The target is a YtzH-like protein from an unclassified Bacillus.

Target sequence: MNKHKKESTTYWWIPFCFKIRDSWKGCMKMPLNQQNQMNLLKDILNNHQTDCCGSVSECEQLERLVKSLMINSEVDHNVKNLLQEIYDYSQTGAQTGNLDDHIMSNQQKLSEWVSDIDQYS

Starting minibinder sequence: SPPIRNLRRIIQLYIADALEAIAAEPPHSEATREKIAKLLELLEALKKTDDEDEMIEILREAREAAQ

The two are predicted to dock like this:
Amino acid sequence: MNKHKKESTTYWWIPFCFKIRDSWKGCMKMPLNQQNQMNLLKDILNNHQTDCCGSVSECEQLERLVKSLMINSEVDHNVKNLLQEIYDYSQTGAQTGNLDDHIMSNQQKLSEWVSDIDQYS
Amino acid sequence: SPPIRNLRRIIQLYIADALEAIAAEPPHSEATREKIAKLLELLEALKKTDDEDEMIEILREAREAAQ
Repeated sequence: MNKHKKESTTYWWIPFCFKIRDSWKGCMKMPLNQQNQMNLLKDILNNHQTDCCGSVSECEQLERLVKSLMINSEVDHNVKNLLQEIYDYSQTGAQTGNLDDHIMSNQQKLSEWVSDIDQYS
Repeated sequence: SPPIRNLRRIIQLYIADALEAIAAEPPHSEATREKIAKLLELLEALKKTDDEDEMIEILREAREAAQ
């Protein structure tokens, strides 16, 4: 049954959205490359290591950065192993009642993650 | 000092959130790439300063660029 009275509005914008999206995929190099995402991630880890404190918002940003990097085929598999550990760290940090203790207890790993990421960069 | 360090971290987080939001919204026009480039530039400038007034100006510029 095609007796719906939204044919003008629905039909008008659906094809334009599809064409625009396909054109952008073909023309865009990329908006934020994996090096930029790695640099953002390192910045948060460095702050946690140096300051021995942080915020839940920083842990949530780490989690989002890790998720984005894990699906990126350009990221080396050794880095993805580190990202899994950083993901677990960030999830625990976002949910803990004592984030500063979490950060302090992970000081050795924070140092190693930053150093290892720099090695693979 | 803790107050300046905290201010830098807040601004770093703001810029990172803005970059993530802009990168997630298609289409990625030349204007979008210019926003990303400006925000990355501001992030580098933020790392080079210890002046609170400069950090606040960086935040103002970052908010303007993210719009």

All structures and effects on binding described here are computed, and none has been measured.

## Round 1: Q12L and D17Q

Both mutations lie in the binder's first helix, where Gln12 hydrogen-bonds to target Asn47 and Asp17 forms a salt bridge with target Arg64. Predicted affinity increases greatly, and this variant becomes the working design. In a shifted pose, Leu12 packs against target Asp43 and Ile44, Gln17 only grazes target Gln61 and Arg64, and binder Leu43 reaches target Leu40. Added hydrophobic packing may outweigh the lost polar bonds, although this round cannot separate the two mutations.

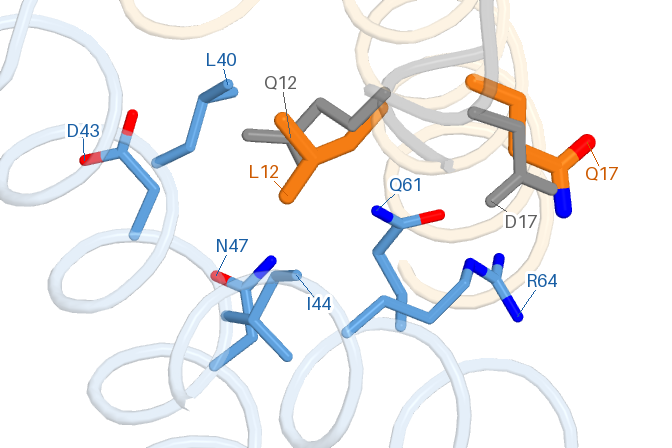
Q12L and D17Q near target Leu40, Asp43, Ile44, Asn47, Gln61 and Arg64, with old side chains gray, new ones orange and target residues blue. Throughout, dashed lines are the polar contacts of just the one model drawn; a bond that most other predictions lack is treated as absent in the text.

## Round 2: L13S and E20Y

Binder Leu13 rests on target Ser57, Glu58 and Gln61, while Glu20 hydrogen-bonds to target Gln61 and pairs with Arg64. The mutations are predicted to weaken binding severely, and no reliable pose emerges. Serine may be too small to replace leucine's packing, and tyrosine cannot keep the salt bridge.

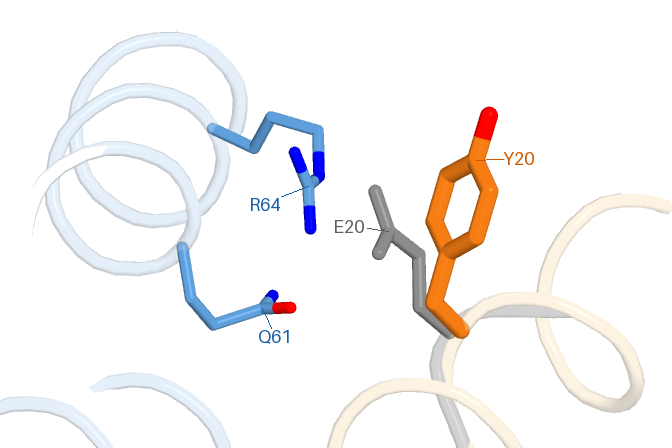
E20Y overlaid on the earlier pose, beside target Gln61 and Arg64.

## Round 3: R5E, Q17W, L43Y and K47H

Binder Arg5 and Lys47 form salt bridges with target Asp51 and Asp43, respectively. Binder Gln17 skims target Gln61 and Arg64, and Leu43 contacts target Leu40. The set is predicted to be very harmful, leaving the binder's placement uncertain. Removing positive charges opposite aspartates is a plausible cause, as is the added aromatic bulk.

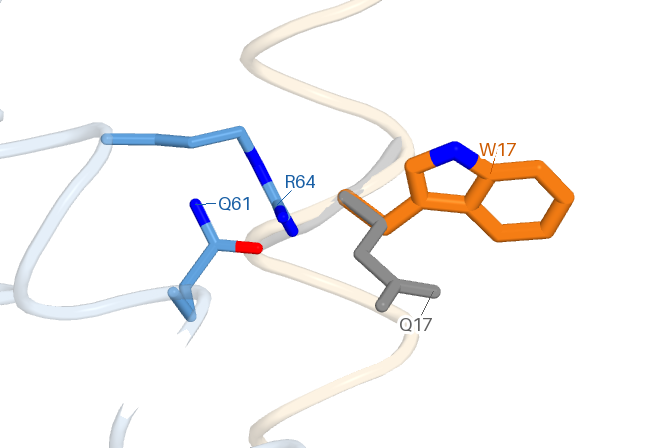
Q17W overlaid on the earlier pose, beside target Gln61 and Arg64.

## Round 4: A23K

Ala23, late in the binder's first helix, sits against target Pro31 and Leu32. Predicted affinity decreases sharply. The pose moves, and Lys23 loses Leu32 and only brushes Pro31. A long, charged side chain probably fits poorly against this nonpolar loop.

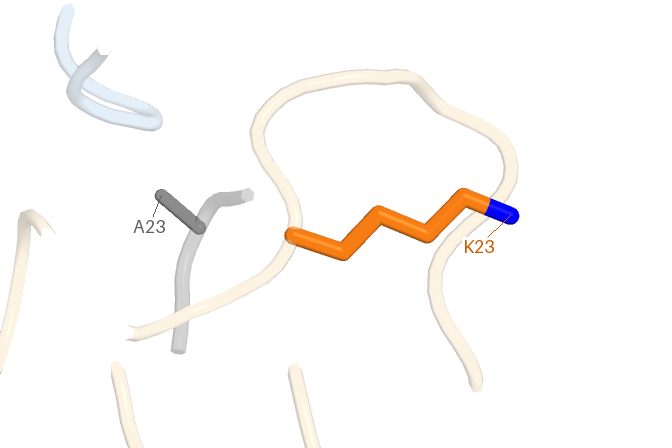
A23K, with the old binder overlaid on the new pose.

## Round 5: R5Y

This mutation replaces only the binder arginine that packs and pairs with target Asp51. It is predicted to be harmful. Tyr5 finds no lasting contact, and the pose shifts, with binder Leu7 and Ile10 meeting target Trp13 and Cys17. The new packing apparently fails to compensate for the salt bridge.

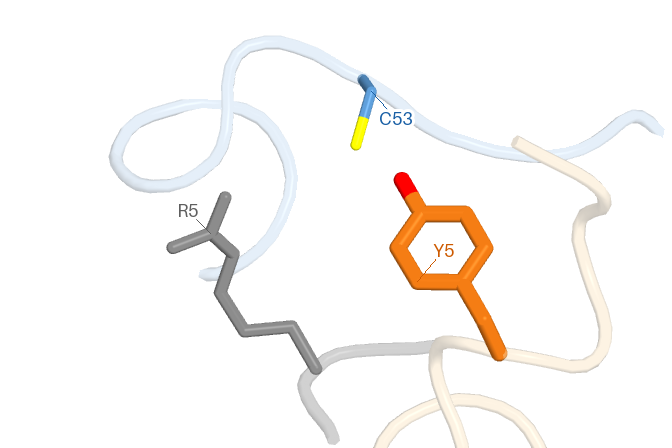
R5Y near target Cys53, with the old binder overlaid on the new pose.

## Round 6: R33Y

Arg33, in the binder's second helix, has no consistent contact with the target. Tyrosine here is predicted to strengthen binding and joins the working design. The pose adjusts, and Tyr33 packs on target Pro31. Aromatic rings stack well against proline, which likely explains the gain.

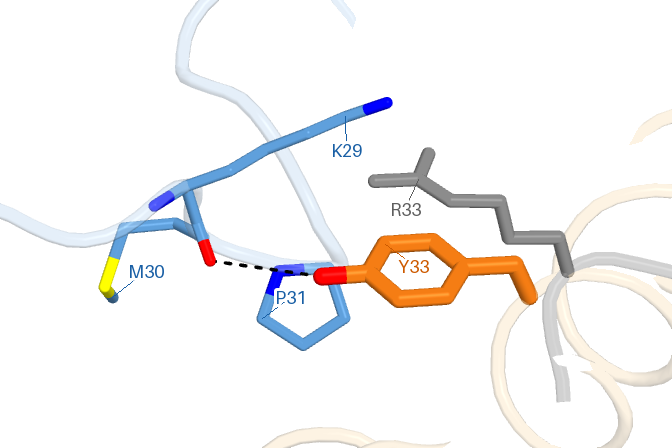
R33Y beside target Lys29, Met30 and Pro31.

## Round 7: R9Y, L13F, E20S and I36V

Binder Arg9 lies against target Asn47 and forms salt bridges with Asp51 and Glu58. Binder Leu13 covers target Ser57, Glu58 and Gln61, Glu20 bonds to target Gln61 and Arg64, and Ile36 touches target Pro31. Predicted affinity decreases steeply, and the complex cannot be modelled with confidence. Losing the arginine at an acidic patch could matter, but any of the mutations may contribute.

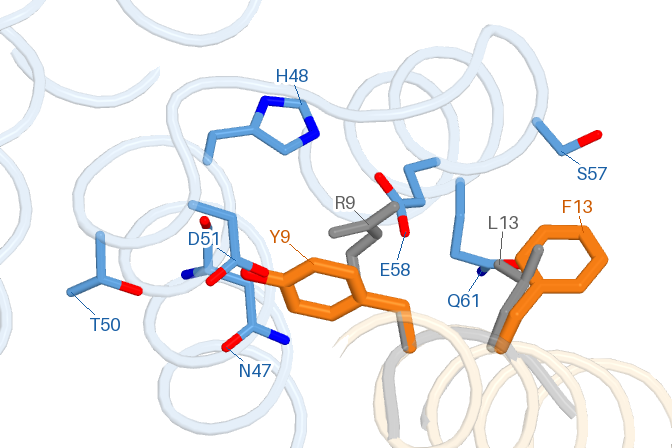
R9Y and L13F overlaid on the earlier pose, near target Asn47, Asp51, Ser57, Glu58 and Gln61.

## Round 8: T32K

Thr32, in the binder's second helix, makes no stable contact with the target. The mutation is predicted to weaken binding and is set aside. Lys32 only just reaches target Met30, so the contacts offer little explanation.

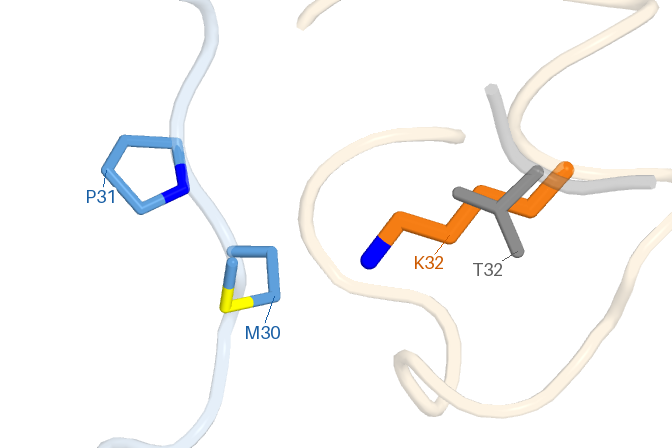
T32K beside target Met30 and Pro31.

## Round 9: L13Y

Binder Leu13, packed on target Ser57, Glu58 and Gln61, now changes alone. The substitution is predicted to be highly harmful and yields no dependable pose. Considered with the earlier serine and phenylalanine variants, this suggests a site closely matched to leucine's size and shape.

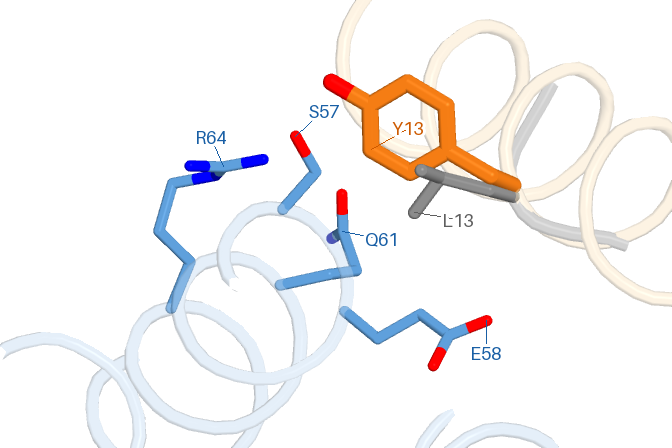
L13Y overlaid on the earlier pose, near target Ser57, Glu58, Gln61 and Arg64.

## Round 10: A16E, Q17L, L43M and K47L

In the first helix, binder Ala16 packs on target Gln61, and Gln17 grazes Gln61 and Arg64. In the second, binder Leu43 meets target Leu40, and Lys47 pairs with target Asp43. Together the mutations are predicted to weaken binding greatly, with no well-defined complex. Glu16 may force a charge into a tight space, while Leu47 gives up a salt bridge.

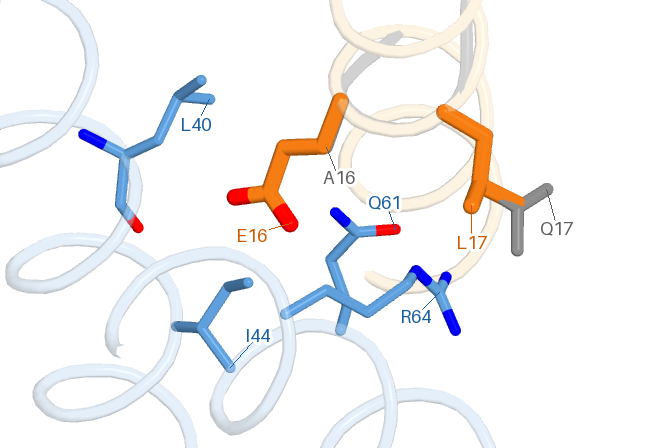
A16E and Q17L overlaid on the earlier pose, near target Leu40, Ile44, Gln61 and Arg64.

## Round 11: A16Y, A23Q, Y33F and K47N

Binder Ala16, Ala23 and Tyr33 rest on target Gln61, Leu32 and Pro31, respectively, and Lys47 forms its salt bridge with target Asp43. Predicted affinity decreases by a wide margin. Tyr16 nevertheless packs on target Leu40, Ile44 and Glu58 and hydrogen-bonds to Asp43, Asn47 and Gln61. Gln23 and Phe33 stay on the target loop, and Asn47 of the binder hydrogen-bonds to target Asp43. However, binder positions 5 and 47 lose their salt bridges, and Leu12 leaves target Asp43. The bulky tyrosine may gain contacts at its neighbours' expense, though its effect is not isolated.

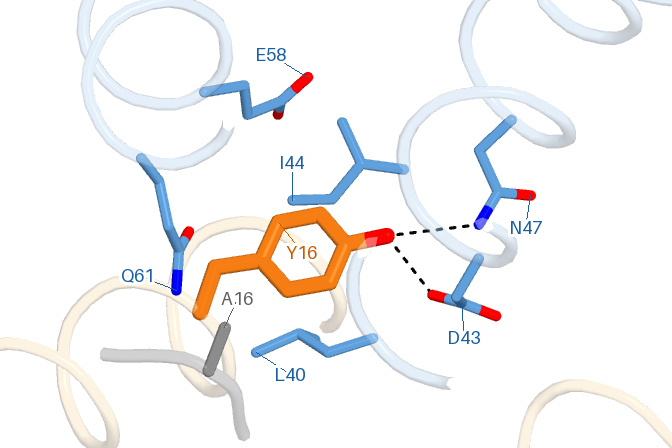
A16Y among target Leu40, Asp43, Ile44, Asn47, Glu58 and Gln61.

## Round 12: R5Q, I36K, L40S and L43M

Binder Arg5 pairs with target Asp51, while second-helix residues Ile36, Leu40 and Leu43 contact target Pro31, Asn36 and Leu40, respectively. The combination is predicted to be very harmful, and no credible pose is found. Lysine and serine interrupt a hydrophobic face that probably supports both the interface and the binder's fold, and Gln5 lacks the charge that suits Asp51.

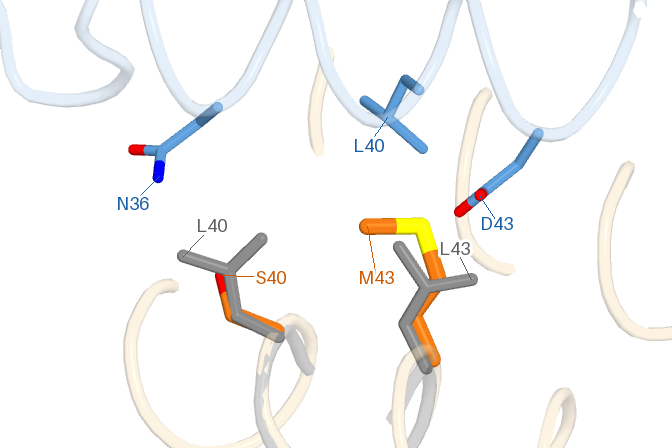
L43M and L40S overlaid on the earlier pose, near target Asn36, Leu40 and Asp43.

## Round 13: E20D and Y33F

Binder Glu20 hydrogen-bonds to target Gln61 and both packs and pairs with Arg64, while Tyr33 lies on target Pro31. These conservative mutations are predicted to weaken binding. Asp20 keeps the polar bonds but no longer packs on Arg64, and Phe33 remains on Pro31. Binder Leu12 and Lys47 also lose packing against target Ile44 and Asp43, respectively. The shorter acid may be responsible, but the missing tyrosine hydroxyl cannot be excluded.

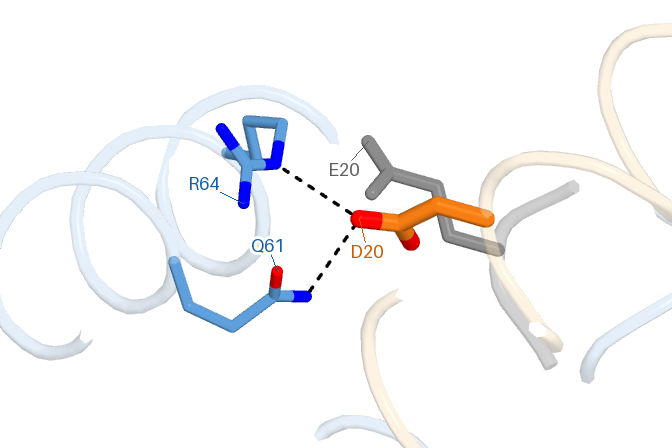
E20D beside target Gln61 and Arg64.

## Round 14: Q17D

Binder Gln17, in marginal contact with target Gln61 and Arg64, reverts to the starting aspartate. Predicted affinity decreases, even though the salt bridge to Arg64 returns. Glutamine therefore probably contributed to the gain in round 1. The contacts do not show why, but aspartate forms helices less readily and is costly to strip of water.

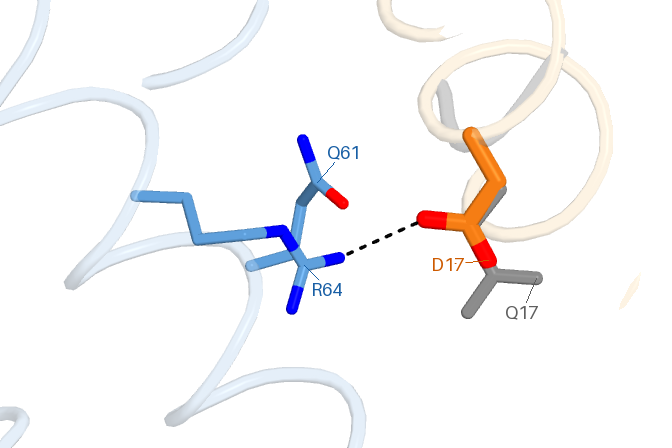
Q17D beside target Gln61 and Arg64.

## Round 15: E20Q, H28E, T32K and L59M

Binder Glu20 engages target Gln61 and Arg64, and the loop residue His28 packs on target Pro31. Neither Thr32 nor the third helix's Leu59 touches the target consistently. The set is predicted to be helpful, and all four mutations enter the working design.

Gln20 keeps the hydrogen bond to Gln61, trades the salt bridge for a hydrogen bond to the Arg64 backbone, and packs on target Arg64 and Leu65. Glu28 skims Pro31, while Lys32 and Met59 make no steady contact. Binder Arg9 gains hydrogen bonds to the backbone of target Asn47 and Cys53, and Tyr33 reaches target Lys29. Gln20 is a plausible contributor because its amide can donate to a backbone carbonyl, but no mutation can be credited individually. T32K, predicted to be harmful alone, may simply be tolerated here.

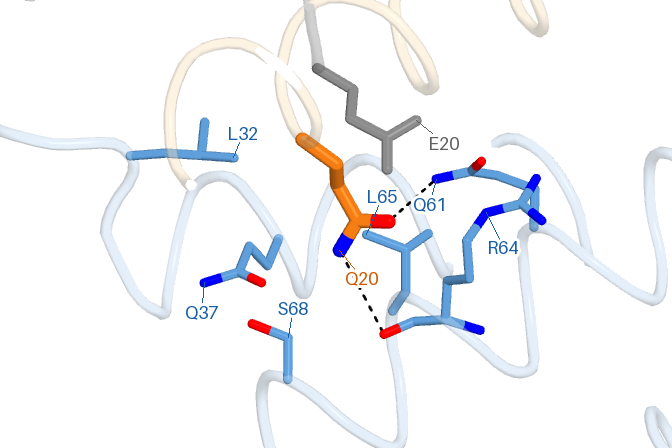
E20Q near target Gln61, Arg64, Leu65 and Ser68.

## Round 16: L13I and L19K

Binder Leu13 contacts target Ser57, Glu58 and Gln61, and Leu19 packs on target Leu32 and Leu40. Predicted affinity decreases drastically, and the binder has no convincing placement. Lys19 would set a charge against leucines, while isoleucine branches closer to the backbone and may not reproduce the fit at position 13.

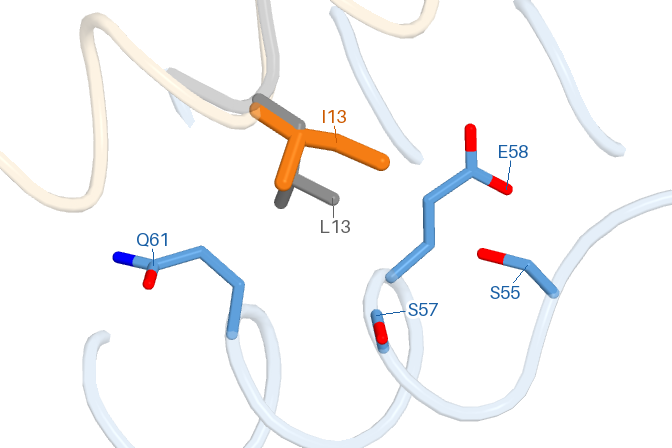
L13I overlaid on the earlier pose, near target Ser55, Ser57, Glu58 and Gln61.

## Round 17: R9L, A16F, E30Y and Y33Q

Binder Arg9 bonds to target Asp51, Glu58 and the backbone of Asn47 and Cys53. Binder Ala16 sits on target Leu40 and Gln61, Tyr33 covers target Lys29, Met30 and Pro31, and Glu30 has no regular partner. The mutations are predicted to weaken binding substantially, and the pose becomes unreliable. Leucine cannot reproduce arginine's polar network, phenylalanine may crowd position 16, and glutamine removes the ring from the target loop.

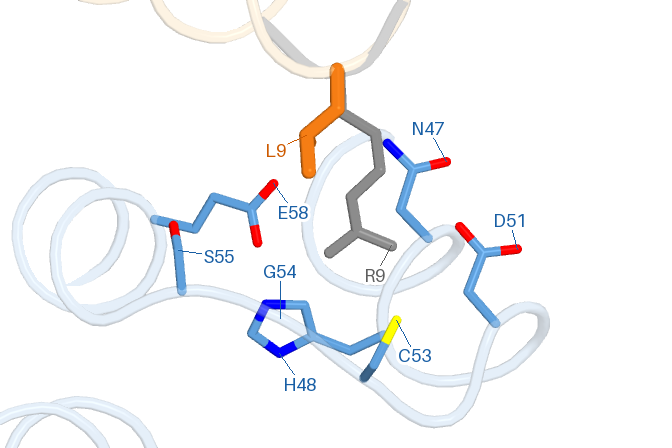
R9L overlaid on the earlier pose, near target Asn47, Asp51, Cys53 and Glu58.

## What the target favors

The best design comes from round 15 and carries Q12L, D17Q, E20Q, H28E, T32K, R33Y and L59M. Its interface is modelled confidently, and its predicted affinity is far above that of the starting design.

Final sequence: SPPIRNLRRIILLYIAQALQAIAAEPPESEAKYEKIAKLLELLEALKKTDDEDEMIEIMREAREAAQ

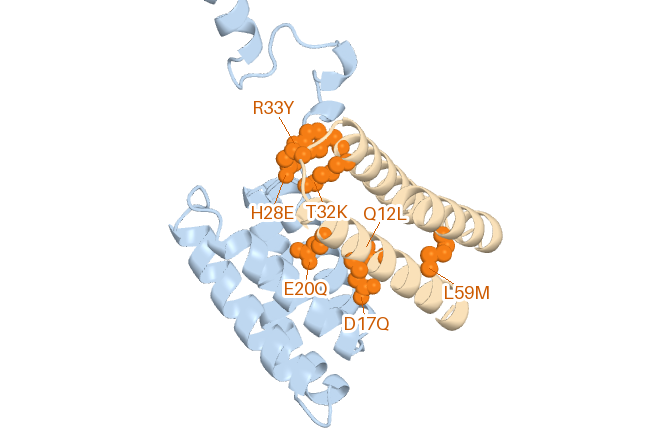
The final complex, with the target pale blue, the binder pale orange and side chains that differ from the start as orange spheres.

The predictions favor positive charges opposite the target's acids: binder Arg5 at Asp51, Arg9 at Asp51 and Glu58, and Lys47 at Asp43. They favor leucines at binder positions 12, 13 and 19 against the target helices and Leu32, supported by Ile36, Leu40 and Leu43 of the second helix. Small alanines suit positions 16 and 23, and tyrosine at 33 suits the target's Pro31 loop. Near target Gln61 and Arg64, the preferred design has neutral glutamines at 17 and 20 in place of acids.

The evidence is most direct at positions 5, 13, 17, 23 and 33, which are mutated singly; the other preferences rest on contacts and combined mutations. The predictions argue against removing the basic residues, reshaping Leu13, enlarging the alanines or placing charge on the hydrophobic face. They also caution against assuming that an extra salt bridge or a more extensive set of contacts improves a design.